# Dephospho-CoA kinase minibinder, mutant by mutant

The target is dephospho-CoA kinase from Lentisphaerota, possibly a single domain of it.

Target sequence: MTFNYPSSVIGLSGGIGCGKSTALKIFSELECTIIESDKIVHELYEENSEDSARFRKILTDKWGNEVLTEGNLDRKKIGKIVFTNKNALEWLNSNTHPYVFSRAEMIIKASPKSRIIIFDIPLLFELGIEKDFSSTIAIWTNKEQQTKRLKARNWTEHEIYERIKNQLTPDIKLERASYGIINTGDLNYLKEQCKQILIKITKKINQKDGK

Starting binder sequence: MNVRVLKILLKKDEFLTKLQLKHAVKDLREQKEKLRDDDDDDDDDDDEEKFEEQKKEAIEMAKILIEAYEESDDEEDEEELEELKELLEEIEEM

The two are predicted to dock like this:
């Protein structure tokens, strides 16, 4: 099977409130390079670059200059457009993803070939792109922990519902991924799982490279 | 964690599934110690109910893993199976 990414590039996903930031920090401490899709999107909205200028034009061509505030994309206005409009959300995602993946590919090319890279893509499975990776990781958490984390971030019940209904369930993500991480809230257990998954990934990389 | 999630994980990696069981047992040991602690001022029936629920889940996890290992011909799996049976006995005696 041919993949779009080297075997050292691992797709990672978890549903909203799964606690992925803690897992990503652990992988970073284990010397993985972390690519966070949400961080790239945030930078795209705020930076002053050719990519950002092109992205602004795409959005203003679609929705008019009303999505700008003082010449910059207004995340709140765009959020209102897509909040309960599935077609608008899908359009926005499909026009945002090329920039995210272009930036990720630059980071991958600049990295040493032996470097394990964790590419955090929240909608990895919803987009059907898990097949582009030799290995993928899903982070699973129970509903209680998920709700606790989202409420600590000041999400309303309505906001939680709207985001969850547009995502595959954690069980389905776990089923589709190569590896699963069960996030119980216990940090030592999370660290041990991350370590064991990296051992297996390294072994798989070595086997694929003919060694 | 429920049985459905355990079965999903088992299909992927028996080692990680065993790790999940070992951590569930560790949590049960810690909860058992708290229930015995005379200095614990929290008289909370929910703690005992939570312990019993988690104990039942761990027993089911252990039994599922034991069934998976009983069909193996691998000598290394025989040691793992014995370890799993010992864990099940420990949980059942809690």
């Amino acid at each position: 099977m041919t993949f779009n990414y080297p075997s050292s590039v691992i797709g990672l996903s978890g549903g909203i409130g799964c606690g992925k930031s803690t897992a990503l920090k652990i992988f970073s401490e284990l010397e993985c390079t972390i690519i966070e899709s949400d961080k790239i999107v945030h930078e795209l909205y705020e930076e002053n670059s050719e990519d950002s200028a092109r992205f602004r034009k795409i959005l203003t061509d679609k929705w008019g200059n009303e999505v700008l505030t003082e010449g910059n994309l207004d995340r709140k206005k765009i959020g209102k457009i897509v909040f309960t409009n599935k077609n608008a959300l899908e359009w926005l995602n499909s026009n945002t993803h090329p920039y995210v993946f272009s930036r990720a590919e630059m980071i991958i090319k600049a990295s040493p070939k032996s470097r394990i890279i964790i590419f955090d893509i929240p909608l990895l499975f919803e987009l059907g792109i898990e097949k582009d990776f030799s290995s993928t990781i899903a982070i699973w958490t129970n509903k209680e922990q998920q709700t606790k984390r989202l409420k600590a971030r000041n999400w309303t019940e309505h906001e939680i519902y709207e985001r969850i209904k547009n995502q595959l369930t954690p069980d389905i993500k776990l089923e589709r991924a190569s590896y699963g991480i069960i996030n119980t809230g216990d940090l030592n257990y999370l660290k041990e799982q991350c370590k064991q998954i990296l051992i297996k990934i390294t072994k798989k990389i070595n086997q694929k490279d003919g060694k | 964690m429920n049985v459905r999630v355990l079965k999903i994980l088992l299909k992927k990696d028996e080692f990680l599934t065993k790790l999940q069981l070992k951590h569930a047992v560790k949590d049960l040991r810690e909860q058992k110690e708290k229930l015995r602690d005379d200095d614990d001022d929290d008289d909370d029936d929910d703690d005992e109910e939570k312990f019993e629920e988690q104990k039942k889940e761990a027993i089911e996890m252990a039994k599922i893993l034991i069934e998976a290992y009983e069909e193996s011909d691998d000598e290394e799996d025989e040691e793992e199976l014995e370890e799993l049976k010992e864990l099940l006995e420990e949980i059942e005696e809690m």

Everything below, structures and outcomes alike, is computed: a change in binding here is a predicted one, and nobody has measured it.

## 1. K12E

Binding-wise, the K12E mutant is predicted to be impaired. In the parent, binder K12 sits near the end of helix 1. Its side chain hydrogen-bonds to the backbone of target L174, E175 and A177 and packs against E175. With glutamate there, the model no longer settles on a confident pose, so there are no new contacts to compare. A likely reason is charge: the replacement puts a negative side chain beside the target's own E175. The parent keeps K12.

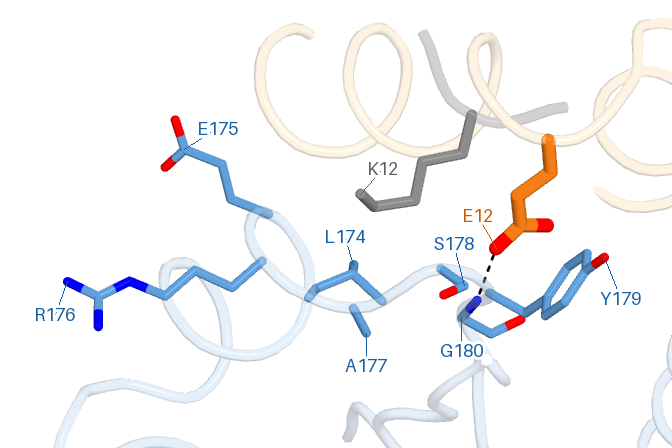
K12E close-up, with the old side chain in gray, the new one in orange and target residues L174 to G180 in blue. Only one of the repeated predictions is pictured each time, with dashes for its possible hydrogen bonds; the text counts only contacts that most of the models share.

## 2. D13V

Introducing D13V is predicted to lower binding to the target. Binder D13 lies in the loop just after helix 1, where it forms a salt bridge with target K200 and packs against it. Valine is uncharged and can't form that salt bridge, which probably accounts for much of the loss. The mutant has no confidently modelled pose, so what valine would touch instead is unknown. The parent stays as it was.

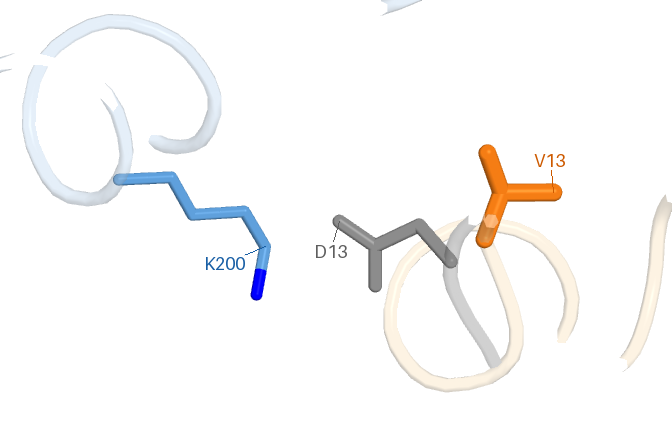
D13V close-up, with the mutant laid onto the parent's pose and target K200 drawn.

## 3. F15M

If F15M is introduced, the predicted verdict for binding is no change. F15 is at the start of binder helix 2 and packs on target Q196. Methionine makes only marginal contact with Q196 and K200. Elsewhere, binder L9 picks up target L174 and K12 picks up Y179, while M1 lets go of W140. Both side chains are large and nonpolar, so the swap is probably a mild one, with small gains and losses roughly cancelling. The replacement isn't carried forward.

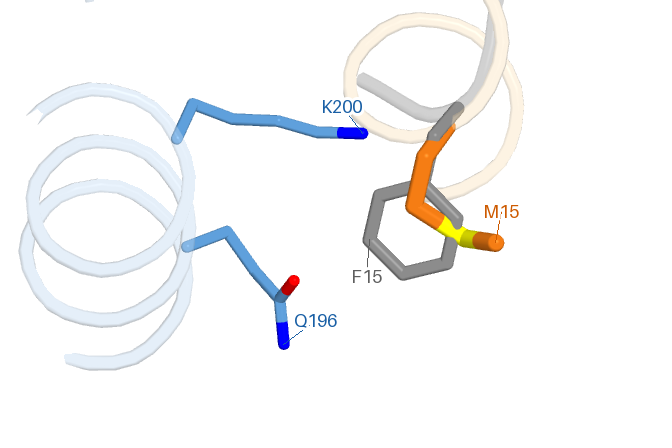
F15M close-up, with target Q196 and K200 drawn.

## 4. L19R

Binding-wise, the L19R mutant is predicted to be about unchanged. L19, in binder helix 2, packs on target Y189 and E192. Arginine gives up Y189, packs on E192 and Q196, and forms a salt bridge with E192. Further off, binder V5 gains D171 and L9 gains L174, but L16 loses I197. The new charge pair suits E192, yet it seems only to pay for the nonpolar contact it replaces. The parent keeps L19.

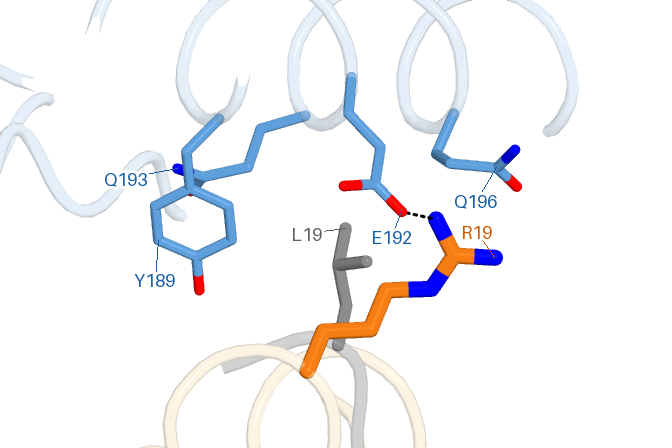
L19R close-up, with target Y189, E192, Q193 and Q196 drawn.

## 5. H23K

Introducing H23K is predicted to leave binding to the target about the same. H23 is one turn further along helix 2 from L19 and packs on target Y189. Lysine keeps that contact and adds D186, with a salt bridge to it, and binder K12 also gains Y179. On paper that is all gain, but the prediction doesn't reward it, and the contacts don't say why. It's a useful reminder that an extra salt bridge isn't automatically extra affinity. H23 stays in the parent.

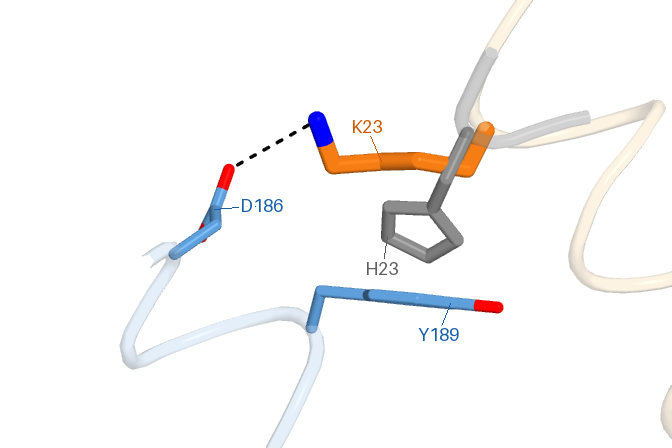
H23K close-up, with target D186 and Y189 drawn.

## 6. L9A

If L9A is introduced, the predicted verdict for binding is impairment. L9 is in binder helix 1 and packs on target I182, one nonpolar side chain against another. Alanine is still nonpolar but much smaller, so it probably can't fill the same space. The model finds no pose for this mutant that it trusts, which leaves the replacement's contacts undefined. The parent keeps L9.

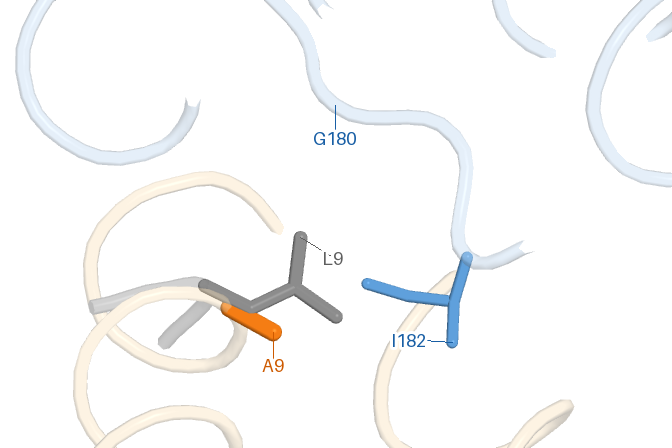
L9A close-up, with target G180 and I182 drawn.

## 7. I8F

Binding-wise, the I8F mutant is predicted to be impaired. I8 neighbors L9 on helix 1 and packs on target L174 and E175. Phenylalanine is nonpolar too, so polarity isn't the obvious problem. Its bulky aromatic ring may simply be too large for the space isoleucine occupies. That remains a guess, because the mutant's pose is too uncertain to read contacts from. The parent keeps I8.

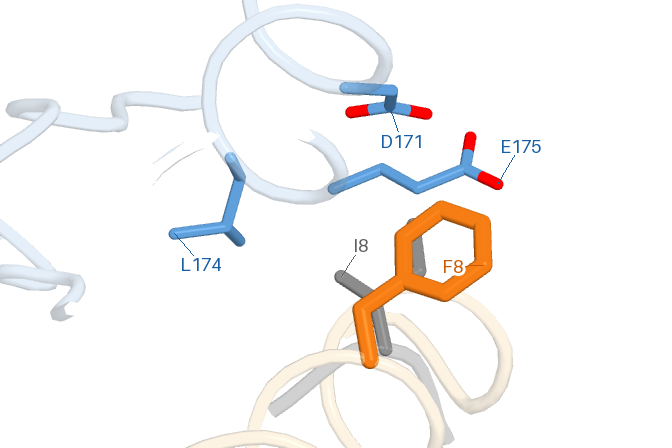
I8F close-up, with target D171, L174 and E175 drawn.

## 8. K12Y

Introducing K12Y is predicted to lower binding to the target. This is the same K12 as in the first mutant, with its side chain hydrogen-bonded to the backbone of target L174, E175 and A177. Tyrosine can hydrogen-bond, but it is bulkier, aromatic and has no positive charge to set beside E175. Any of those differences could matter, and the model offers no confident pose to separate them. K12 stays.

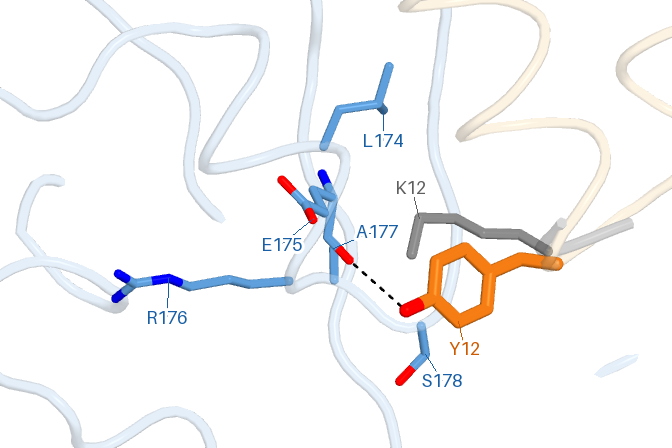
K12Y close-up, with target residues L174 to S178 drawn.

## 9. L16H

If L16H is introduced, the predicted verdict for binding is no change. L16, in binder helix 2, packs on target I197. Histidine loses that nonpolar contact, and its side chain hydrogen-bonds to the backbone of target G180 instead. Binder L9 also gains L174. One polar contact for one nonpolar contact looks like an even trade here. The parent keeps L16.

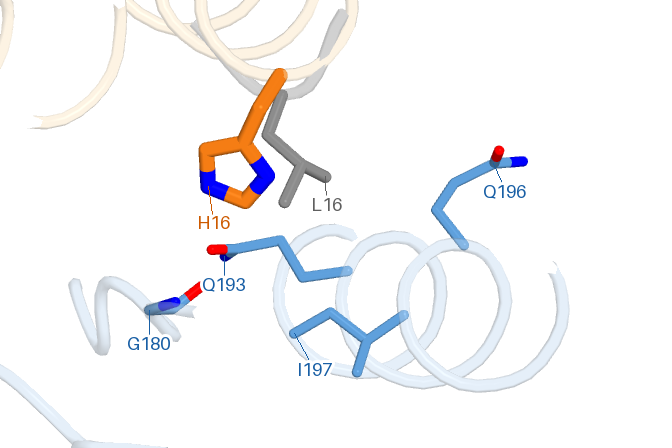
L16H close-up, with target G180, Q193, Q196 and I197 drawn.

## 10. L19P

Binding-wise, the L19P mutant is predicted to be impaired. This returns to L19, which packs on target Y189 and E192 from within helix 2. Proline is well known for disrupting helices when placed inside one, so the damage may be to the binder's own shape as much as to the contacts. The modelled complex isn't confident enough to check. The parent still has L19.

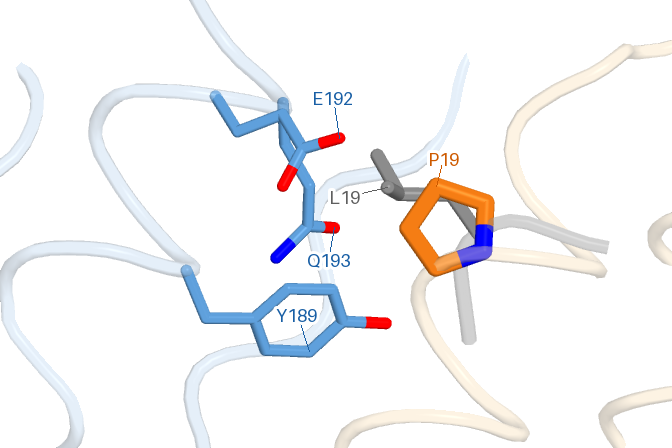
L19P close-up, with target Y189, E192 and Q193 drawn.

## 11. L19I

Introducing L19I is predicted to raise binding to the target by a large margin. Isoleucine keeps the packing on target Y189 and E192 and adds Q196. Around it, binder L9 gains L174, and K12 and L16 both gain Y179, while M1 loses W140 and K12 loses its packing on E175. Leucine and isoleucine are equally nonpolar and equal in atom count, so the difference is presumably one of shape. Several of these gains also appear in mutants that came out level, so the contacts don't fully explain the size of the jump. L19I is carried forward into the new parent.

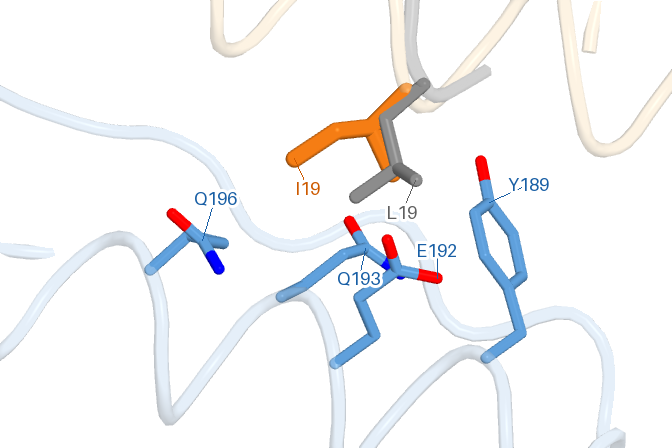
L19I close-up, with target Y189, E192, Q193 and Q196 drawn.

## 12. V5I

If V5I is introduced, the predicted verdict for binding is improvement. V5 is in binder helix 1 and packs on target W140. Isoleucine keeps W140 and reaches L174 as well. The side chain is slightly larger and just as nonpolar, which probably lets it cover more of this greasy patch. The new parent carries V5I along with L19I.

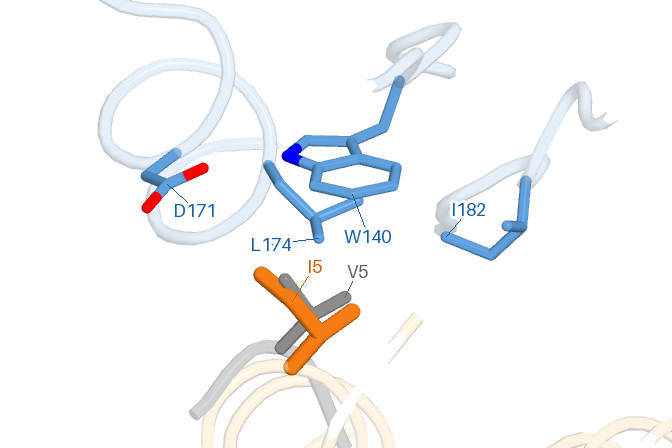
V5I close-up, with target W140, D171, L174 and I182 drawn.

## 13. I5T

Binding-wise, the I5T mutant is predicted to be severely impaired. The parent's I5 packs on target W140 and L174. Threonine is close in size to the original valine but carries a polar hydroxyl, so polarity is the likelier culprit between two nonpolar neighbors. No confident pose emerges to show where the threonine would sit. The parent keeps I5.

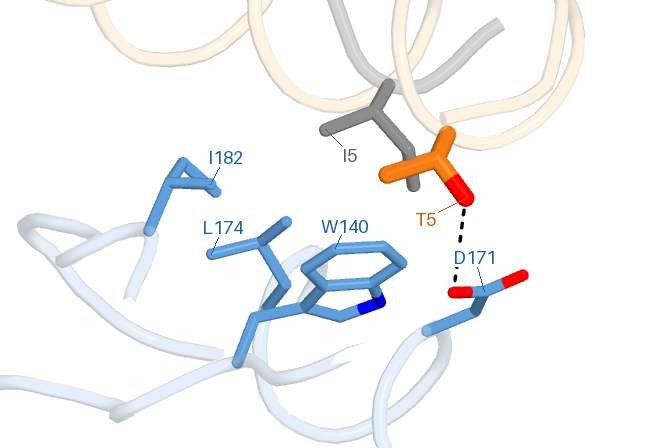
I5T close-up, with target W140, D171, L174 and I182 drawn.

## 14. Q20A

Introducing Q20A is predicted to raise binding to the target. In the current parent, Q20 on helix 2 hydrogen-bonds to target Y189 and Q193 and packs on Y189. Alanine gives up both hydrogen bonds and only grazes Y189, while binder H23 gains a hydrogen bond to target T184. Counting contacts would not predict a gain. Perhaps the small, nonpolar side chain lets its neighbors settle better, but that is a tentative reading. Q20A joins V5I and L19I in the parent.

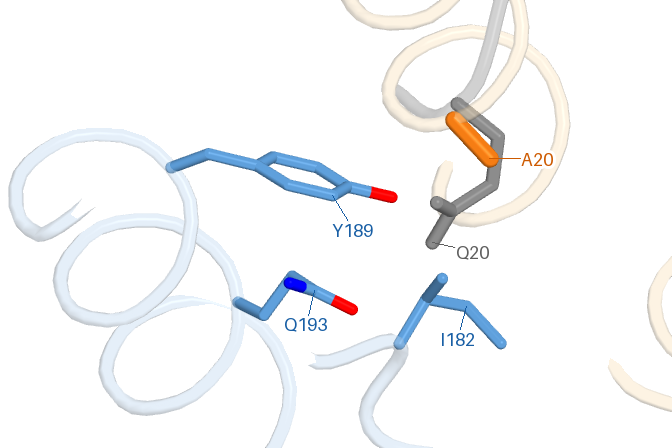
Q20A close-up, with target I182, Y189 and Q193 drawn.

## 15. K12S

If K12S is introduced, the predicted verdict for binding is a large impairment. K12 still hydrogen-bonds through its side chain to the backbone of target L174, E175 and A177, and in this parent it packs on Y179. Serine is polar but short and uncharged, so it probably can't reach the same partners. The model has no confident pose for it. The parent keeps K12.

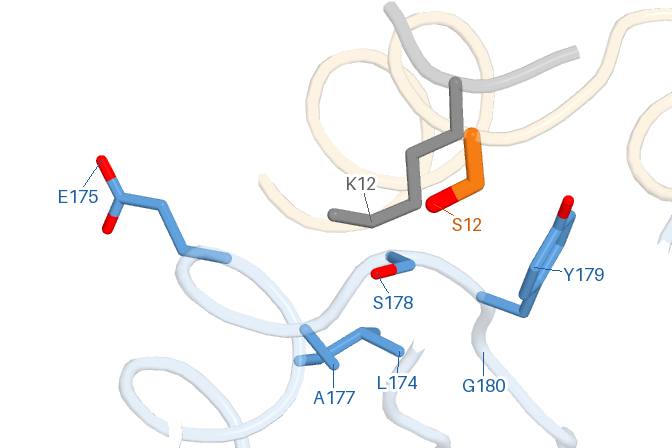
K12S close-up, with target L174, E175, A177, S178, Y179 and G180 drawn.

## The final design

The best design is the parent left standing, with V5I, L19I and Q20A. It is predicted to bind far better than the start, and its modelled interface is confident.

Final binder sequence: MNVRILKILLKKDEFLTKIALKHAVKDLREQKEKLRDDDDDDDDDDDEEKFEEQKKEAIEMAKILIEAYEESDDEEDEEELEELKELLEEIEEM

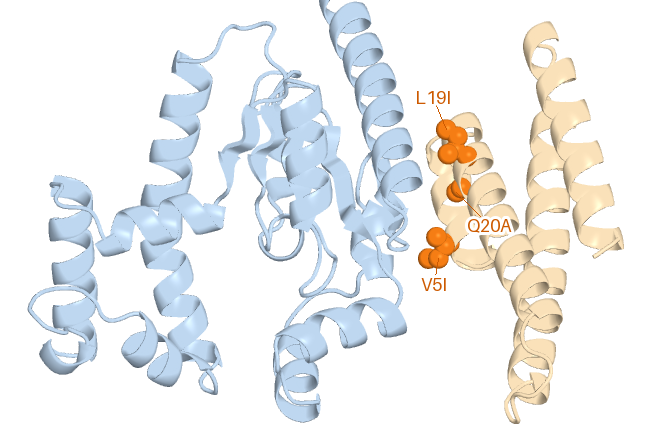
The whole final complex, with the target in pale blue, the binder in pale orange and the side chains that differ from the start as orange spheres.

## What this target wants from a binder

The predictions favor a nonpolar face on helix 1. Position 5 wants a branched, nonpolar side chain against target W140 and L174, with isoleucine ahead of valine and threonine to be avoided. Position 8 favors isoleucine over phenylalanine, and position 9 favors leucine over alanine, against L174 and I182.

At the end of that helix, position 12 wants lysine: glutamate, tyrosine and serine all fare worse. Next to it, D13 pairs with target K200, and valine is a poor substitute. Binder R4 also forms a salt bridge, with target D171, but no mutant tests it.

Helix 2 is more forgiving. Positions 15, 16 and 23 each tolerate the one replacement tried. Position 19, facing Y189, E192 and Q196, favors isoleucine, accepts leucine or arginine, and should not be proline. Position 20 favors small alanine over glutamine, even at the cost of hydrogen bonds, though the reason is unclear.

The broader lesson is to match size, charge and polarity to each spot, and not to expect every added contact to bring a predicted gain.